Q: The target is the ADP-ribose pyrophosphatase YjhB, a NUDIX enzyme from Deinococcus.

Target sequence: MPSPPSFHVLARAVIEHDGQVLLARARGQTLTFLPGGHVEPGEGLRACLTRELREETGLAFQIGPLLGVAEHEWSDGEGQKHYEIAQVFTASSPGLTSQRPVASREPHLTFEWAPLQELEARKLMPPPLRSLLMRQEWQEAWFASTVAGSAKRETGA

Starting minibinder: SDYSLRGQTISVFGFDIDFDDVDYDTEEVGDYLVVTFDIERNGIDNHFVLVFDLNDDDDDEQEFDIYQQSQDAAGFIGRRRFRLRLRR

Modelled complex:
Amino acid sequence: MPSPPSFHVLARAVIEHDGQVLLARARGQTLTFLPGGHVEPGEGLRACLTRELREETGLAFQIGPLLGVAEHEWSDGEGQKHYEIAQVFTASSPGLTSQRPVASREPHLTFEWAPLQELEARKLMPPPLRSLLMRQEWQEAWFASTVAGSAKRETGA
Amino acid sequence: SDYSLRGQTISVFGFDIDFDDVDYDTEEVGDYLVVTFDIERNGIDNHFVLVFDLNDDDDDEQEFDIYQQSQDAAGFIGRRRFRLRLRR
């Protein structure tokens, strides 16, 4: 019997300073992703993001507005499908500056600042974020999807 | 780093990993040893990161965390904890 698909519920942060956004990267890897992580049972999204960012950076972040939702599908090396549903918020920390590196408290991750214009070159995942994060003038949260059968975008209503 | 995982195997995330057969890199990061390698299966690249705490005083085996990121994933699939003999 094939296993049911795995679902991942995540909170992710856009941490911006001076036209740059903070990206996470696994050591030895070319892909990047937004800082954050999996929501635990009984944990709210903002609490999850505060906890994850403290674990990863050692810093206290204030969690700002929801920017949007990204759903993303991919297959692992066993052929199992994974579905990620990420809620993406802004986040800030007093004194944080893109002029200094952010040290990772977790040895499997590194952080790097990237100009918003370089997100494709930095291979930010999932791909729709690469252009969406440059467009900051929204009256409503954006919705992004890589899931097959979701080619028609919905703006909510 | 002069640490070795040679002669050992683990089974994790559906992979049987024989450290004699993978081309792994090592890096000391603070008090940790970080080991990385890639395994391609079914046309999908899978990146693995192992993290050992070098301050663990167990003379025989050290605990480590293992993380996997499949091609196109926006983060890690999962995290598992194992024990291996880390030889110098």

A: Every structure and outcome here is a computed prediction, with no measured affinity behind it.

Q: What does D72N+F76I do to the binder?

A: It gives a far poorer predicted binder. Originally, binder loop residue D72 hydrogen-bonds through its backbone to target H72, and binder F76 rests against target A26, F33 and H108. The variant has no reliable placement, so its contacts cannot be read.

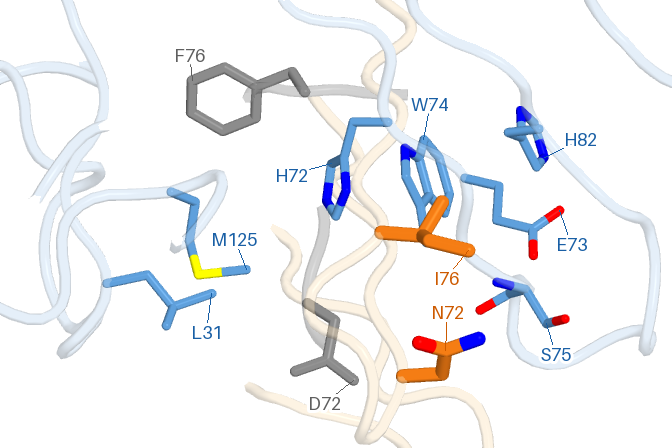
D72N+F76I overlaid on the earlier pose near target H72 and W74, with old side chains gray, new ones orange and target residues blue. In every panel, a dashed line is a polar contact in that particular model; the text counts only contacts that most of the models share.

Q: And H47A+S70N, both on strands?

A: This is a poorer predicted binder. Binder H47 hydrogen-bonds to target R27's backbone and touches G28 and Q29; alanine keeps only Q29. Binder N70 retains serine's contact with target W74 and trades D76 for a bond to S75's backbone. Losing the histidine's reach may be the cost, though the edits are not separated.

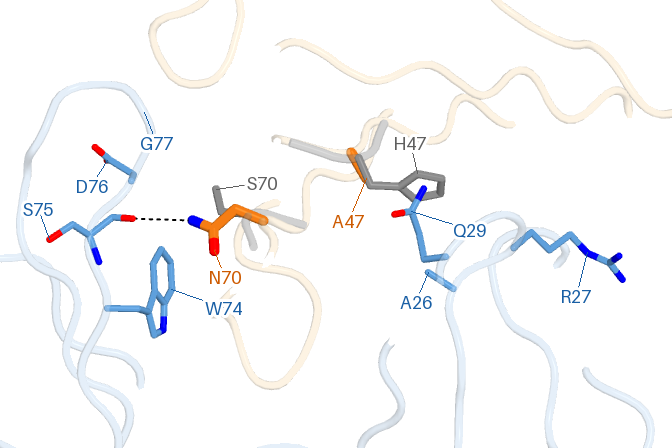
H47A+S70N near target R27, Q29, W74 and S75.

Q: What about F76I alone?

A: The predicted binder is far poorer. The pose shifts: binder I76 leaves the ring's site for target H72, W74 and T146, and binder D72 loses its backbone bond. In this background, the ring seems to hold the loop in place.

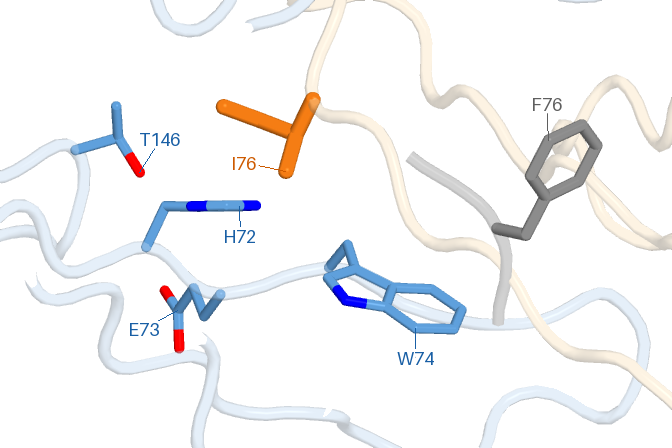
F76I near target H72, W74 and T146, with the old binder overlaid on the new pose.

Q: How does S70D+D72N fare?

A: It is a better predicted binder and becomes the incumbent. Where binder S70 lay against target W74 and D76, D70 hydrogen-bonds to W74. Binder N72 keeps the backbone bond to target H72 and also meets W74. Engaging that tryptophan more fully may outweigh the lost contacts of binder I44 with target D76 and binder I77 with target H82.

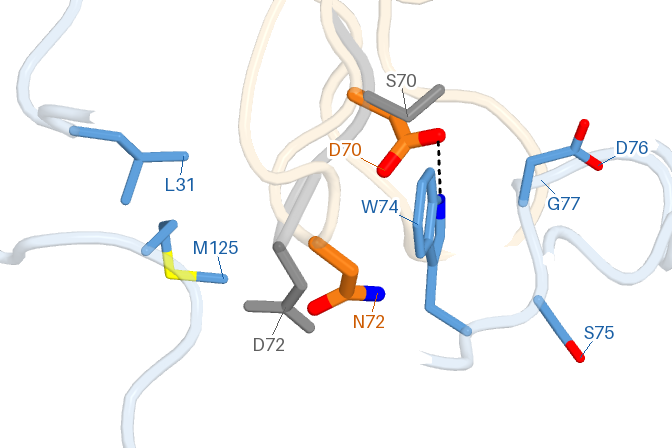
S70D+D72N near target W74, S75 and D76.

Q: What happens with A73I+G75V in the loop?

A: A far poorer predicted binder results. Binder I73 touches target W74 as alanine did, and V75 joins it, whereas glycine only grazed target R12 and F33. The pose moves, breaking binder R41's salt bridge to target E78. The loop may lack room for branched side chains.

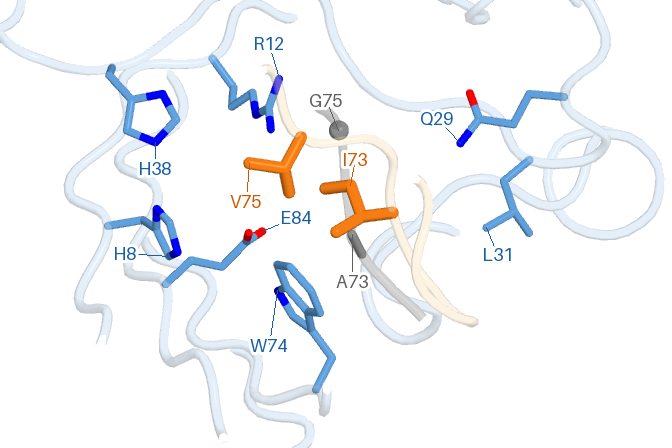
A73I+G75V near target R12, W74 and E84.

Q: And V49E?

A: It makes a far poorer predicted binder. The binder's strand residue V49 sits against target H108, and with glutamate no dependable pose emerges. Burying a charge in that nonpolar contact is probably costly.

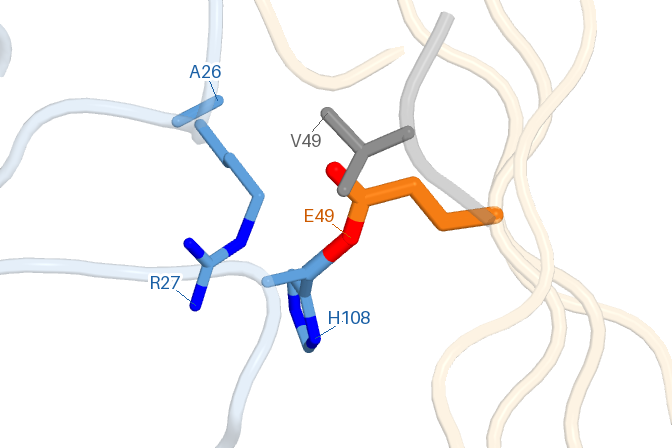
V49E near target R27 and H108.

Q: What does F76I do on the present incumbent?

A: Here it yields a better predicted binder and is carried forward. Binder F76 touches target A26, F33, H108 and L109, while I76 keeps just H108, so contacts do not explain the gain. This variant differs from D72N+F76I only by S70D, suggesting that the aspartate lets the loop accommodate isoleucine.

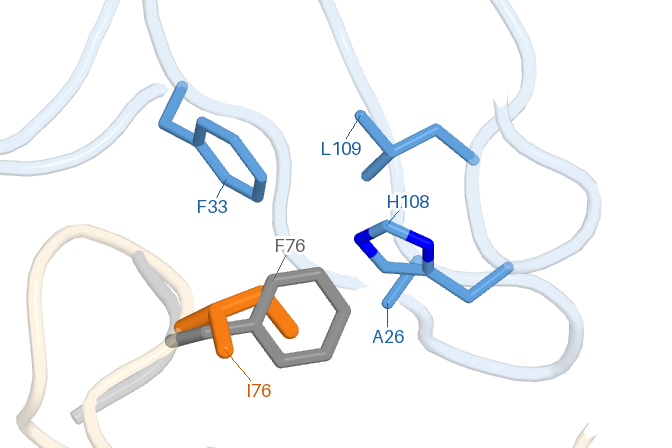
F76I near target A26, F33, H108 and L109.

Q: How about V34D+Y67L?

A: That predicted binder is far poorer. In the incumbent's strands, V34 meets target R27 and P107, and Y67 meets target H108. The variant finds no convincing pose. Aspartate may suit the proline surface badly, but either edit could contribute.

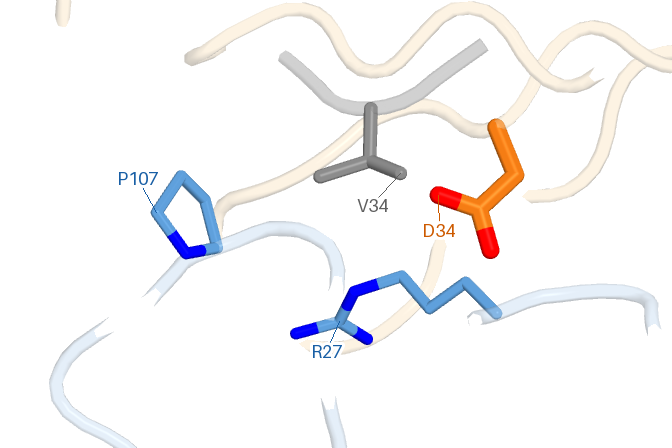
V34D near target R27 and P107.

Q: And A73E+I76V?

A: The pair makes a far poorer predicted binder. Binder E73 stays on target W74 and adds a hydrogen bond to H72, but the shorter V76 only brushes target H38 and H108. Binder N42 also stops resting on target G77. The new bond apparently cannot compensate.

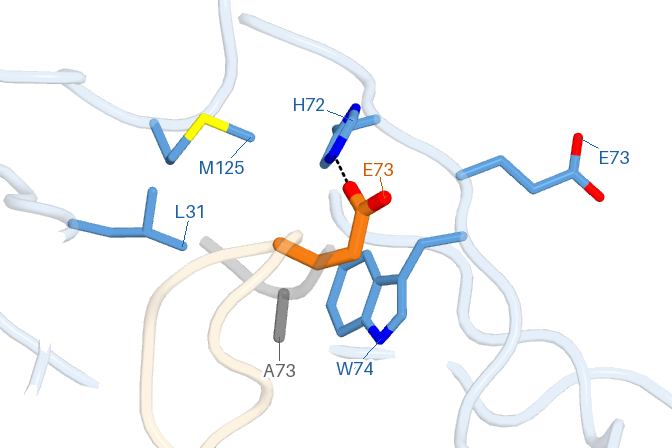
A73E near target H72 and W74.

Q: What does I44V change?

A: It is about as good a predicted binder, and the incumbent stays. Either side chain at this binder strand position touches target G77, so isoleucine's extra carbon seems dispensable.

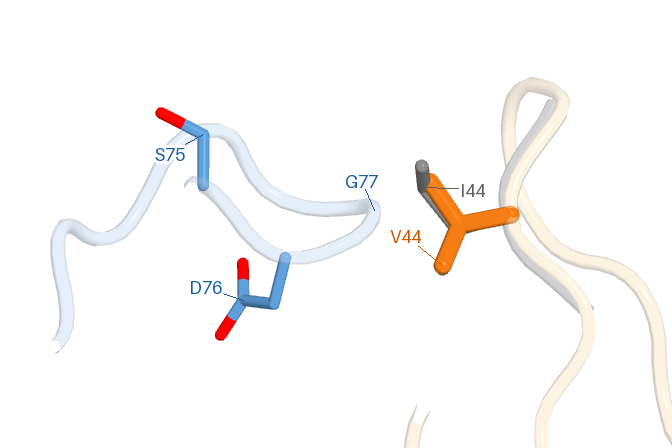
I44V near target D76 and G77.

Q: What comes of D70S+Q71E?

A: The result is a far poorer predicted binder, with no trustworthy pose. The edits remove the aspartate that bonds to target W74 and put a charge on binder residue 71, which skims target L31 and M125. This fits I76 depending on D70, although glutamate beside nonpolar residues could also hurt.

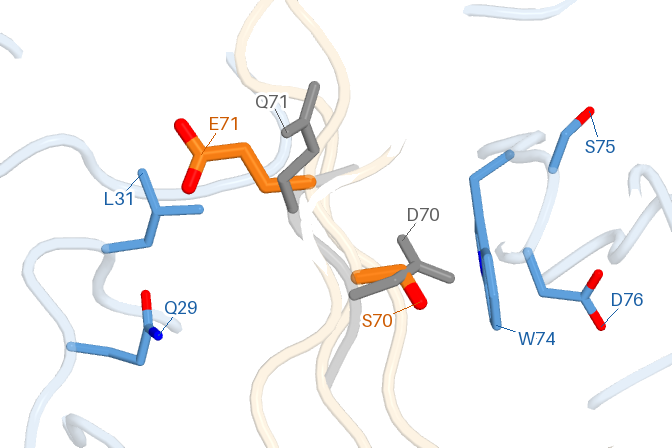
D70S+Q71E near target L31 and W74.

Q: And Y67L by itself?

A: It gives a poorer predicted binder. Leucine still touches target H108, but an aromatic ring may fit the histidine better. Since the pose survives, V34D probably contributed to the larger loss in the earlier pair.

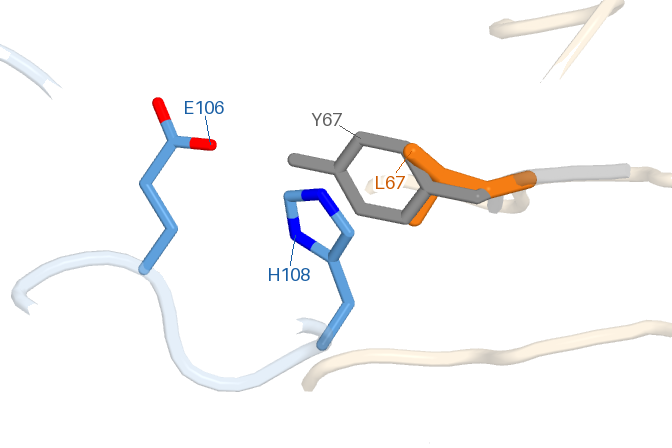
Y67L near target E106 and H108.

Q: What about V29E+Q69N?

A: This predicted binder is far poorer. Binder E29 keeps valine's contact with target R27 and adds a salt bridge. Binder N69 hydrogen-bonds to target Q29, which glutamine only grazed, while binder D70 loses its bond to target W74. The contacts leave so large a drop unexplained.

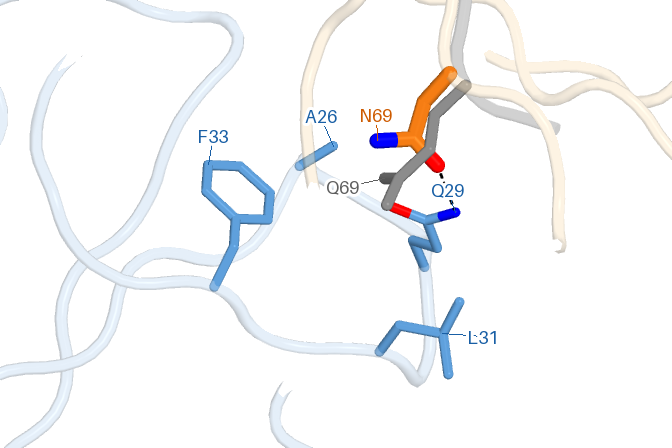
Q69N near target Q29, L31 and F33.

Q: How does D45S+F82L do?

A: It produces a better predicted binder, the new incumbent. Neither binder strand position consistently touches the target, before or after, and binder D70 loses its hydrogen bond to target W74 while staying against it. Any benefit may come through the binder's own fold; the interface does not account for it.

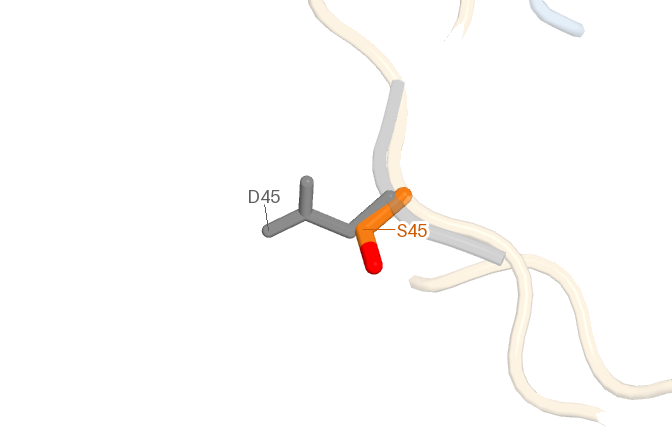
D45S, with no target residue close enough to draw.

Q: And T36Y+N72V?

A: Together they make a poorer predicted binder. Binder Y36 extends threonine's contact with target R27 to G28. Binder V72 keeps both the backbone bond to target H72 and the contact with W74. No lost contact explains the decline.

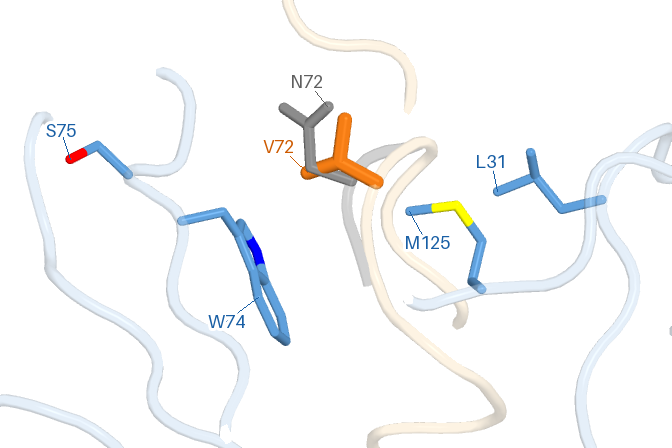
N72V near target L31, W74 and M125.

Q: What does A74F do?

A: The predicted binder is poorer. Binder A74 bonds through its backbone to target R12 and E84 and touches M125. Phenylalanine adds target H72 and P126 but loses the E84 bond, so its bulk may displace the loop's backbone.

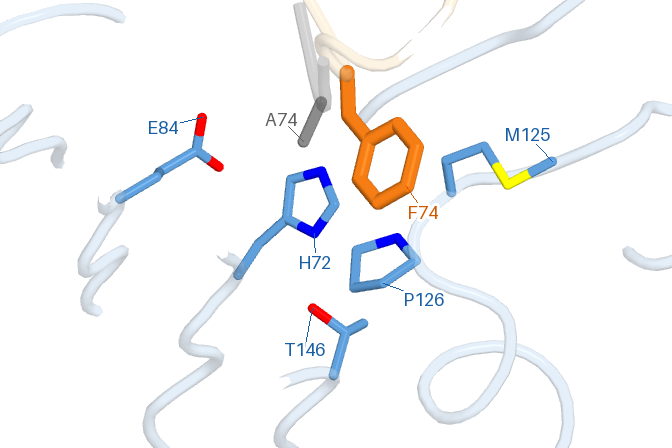
A74F near target H72, E84, M125 and P126.

Q: How about D70A+A73S?

A: This is a far poorer predicted binder. Both original binder residues lie against target W74, and the variant has no credible pose. Removing the aspartate or making position 73 polar could each unsettle that patch.

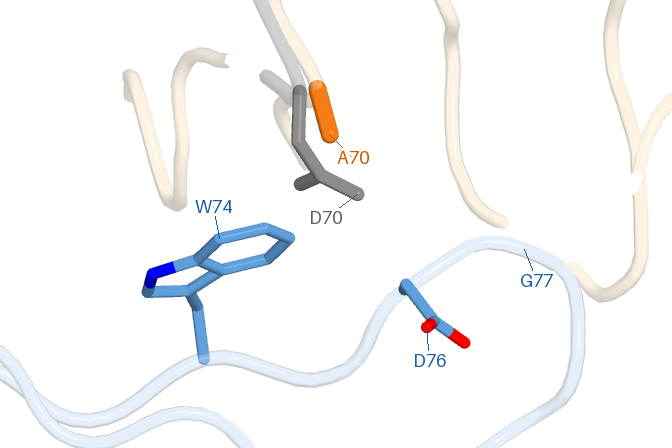
D70A near target W74, D76 and G77.

Q: And D70V+A73L?

A: It, too, is a far poorer predicted binder. Both replacements still touch target W74, but binder N72 no longer does. The greasier pair may crowd the loop, though neither edit is isolated.

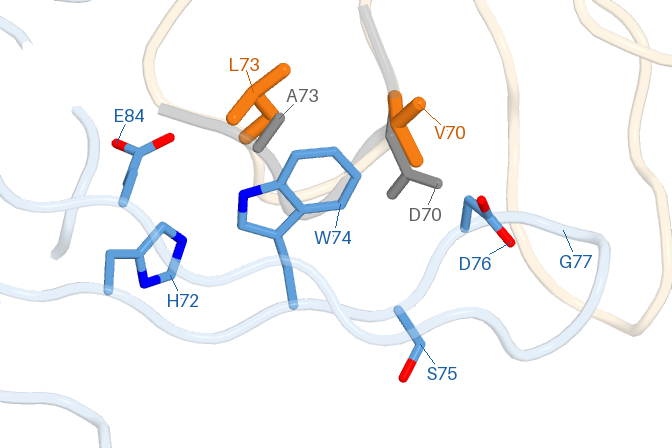
D70V+A73L near target H72, W74 and D76.

Q: Which design is best overall?

A: The incumbent carrying D45S+S70D+D72N+F76I+F82L is a far better predicted binder than the start, with a confidently modelled interface.

Its sequence: SDYSLRGQTISVFGFDIDFDDVDYDTEEVGDYLVVTFDIERNGISNHFVLVFDLNDDDDDEQEFDIYQQDQNAAGIIGRRRLRLRLRR

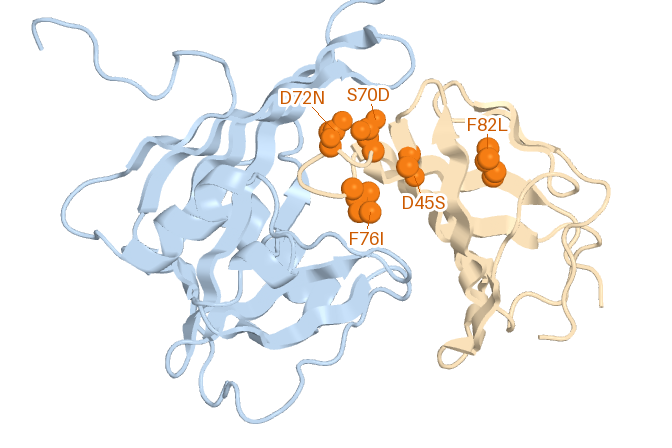
The final complex, with the target pale blue, the binder pale orange and side chains that differ from the start as orange spheres.

Q: What does this target want from a binder?

A: Around target P107 and H108, the predictions favor uncharged packing from binder Y32, V34, V49, V51, Y67 and I76, with a ring preferred at 67. Isoleucine at 76 is favored only alongside D70.

Around target W74, they favor binder D70, N72, A73 and I77, with the backbone of N72 bonding to target H72 and that of a small A74 to target R12 and E84. Every variant replacing D70 or A73 fares much worse, though always with a second edit.

At the edges, binder E27 and H47 engage target R27, and binder R41 pairs with target E78. Binder N42 bonds to target G77, against which either isoleucine or valine serves at binder position 44.

The predictions discourage acids at binder position 49 and probably 34, and bulk in the binder loop at 73 to 75. An added salt bridge or hydrogen bond does not by itself make a better predicted binder.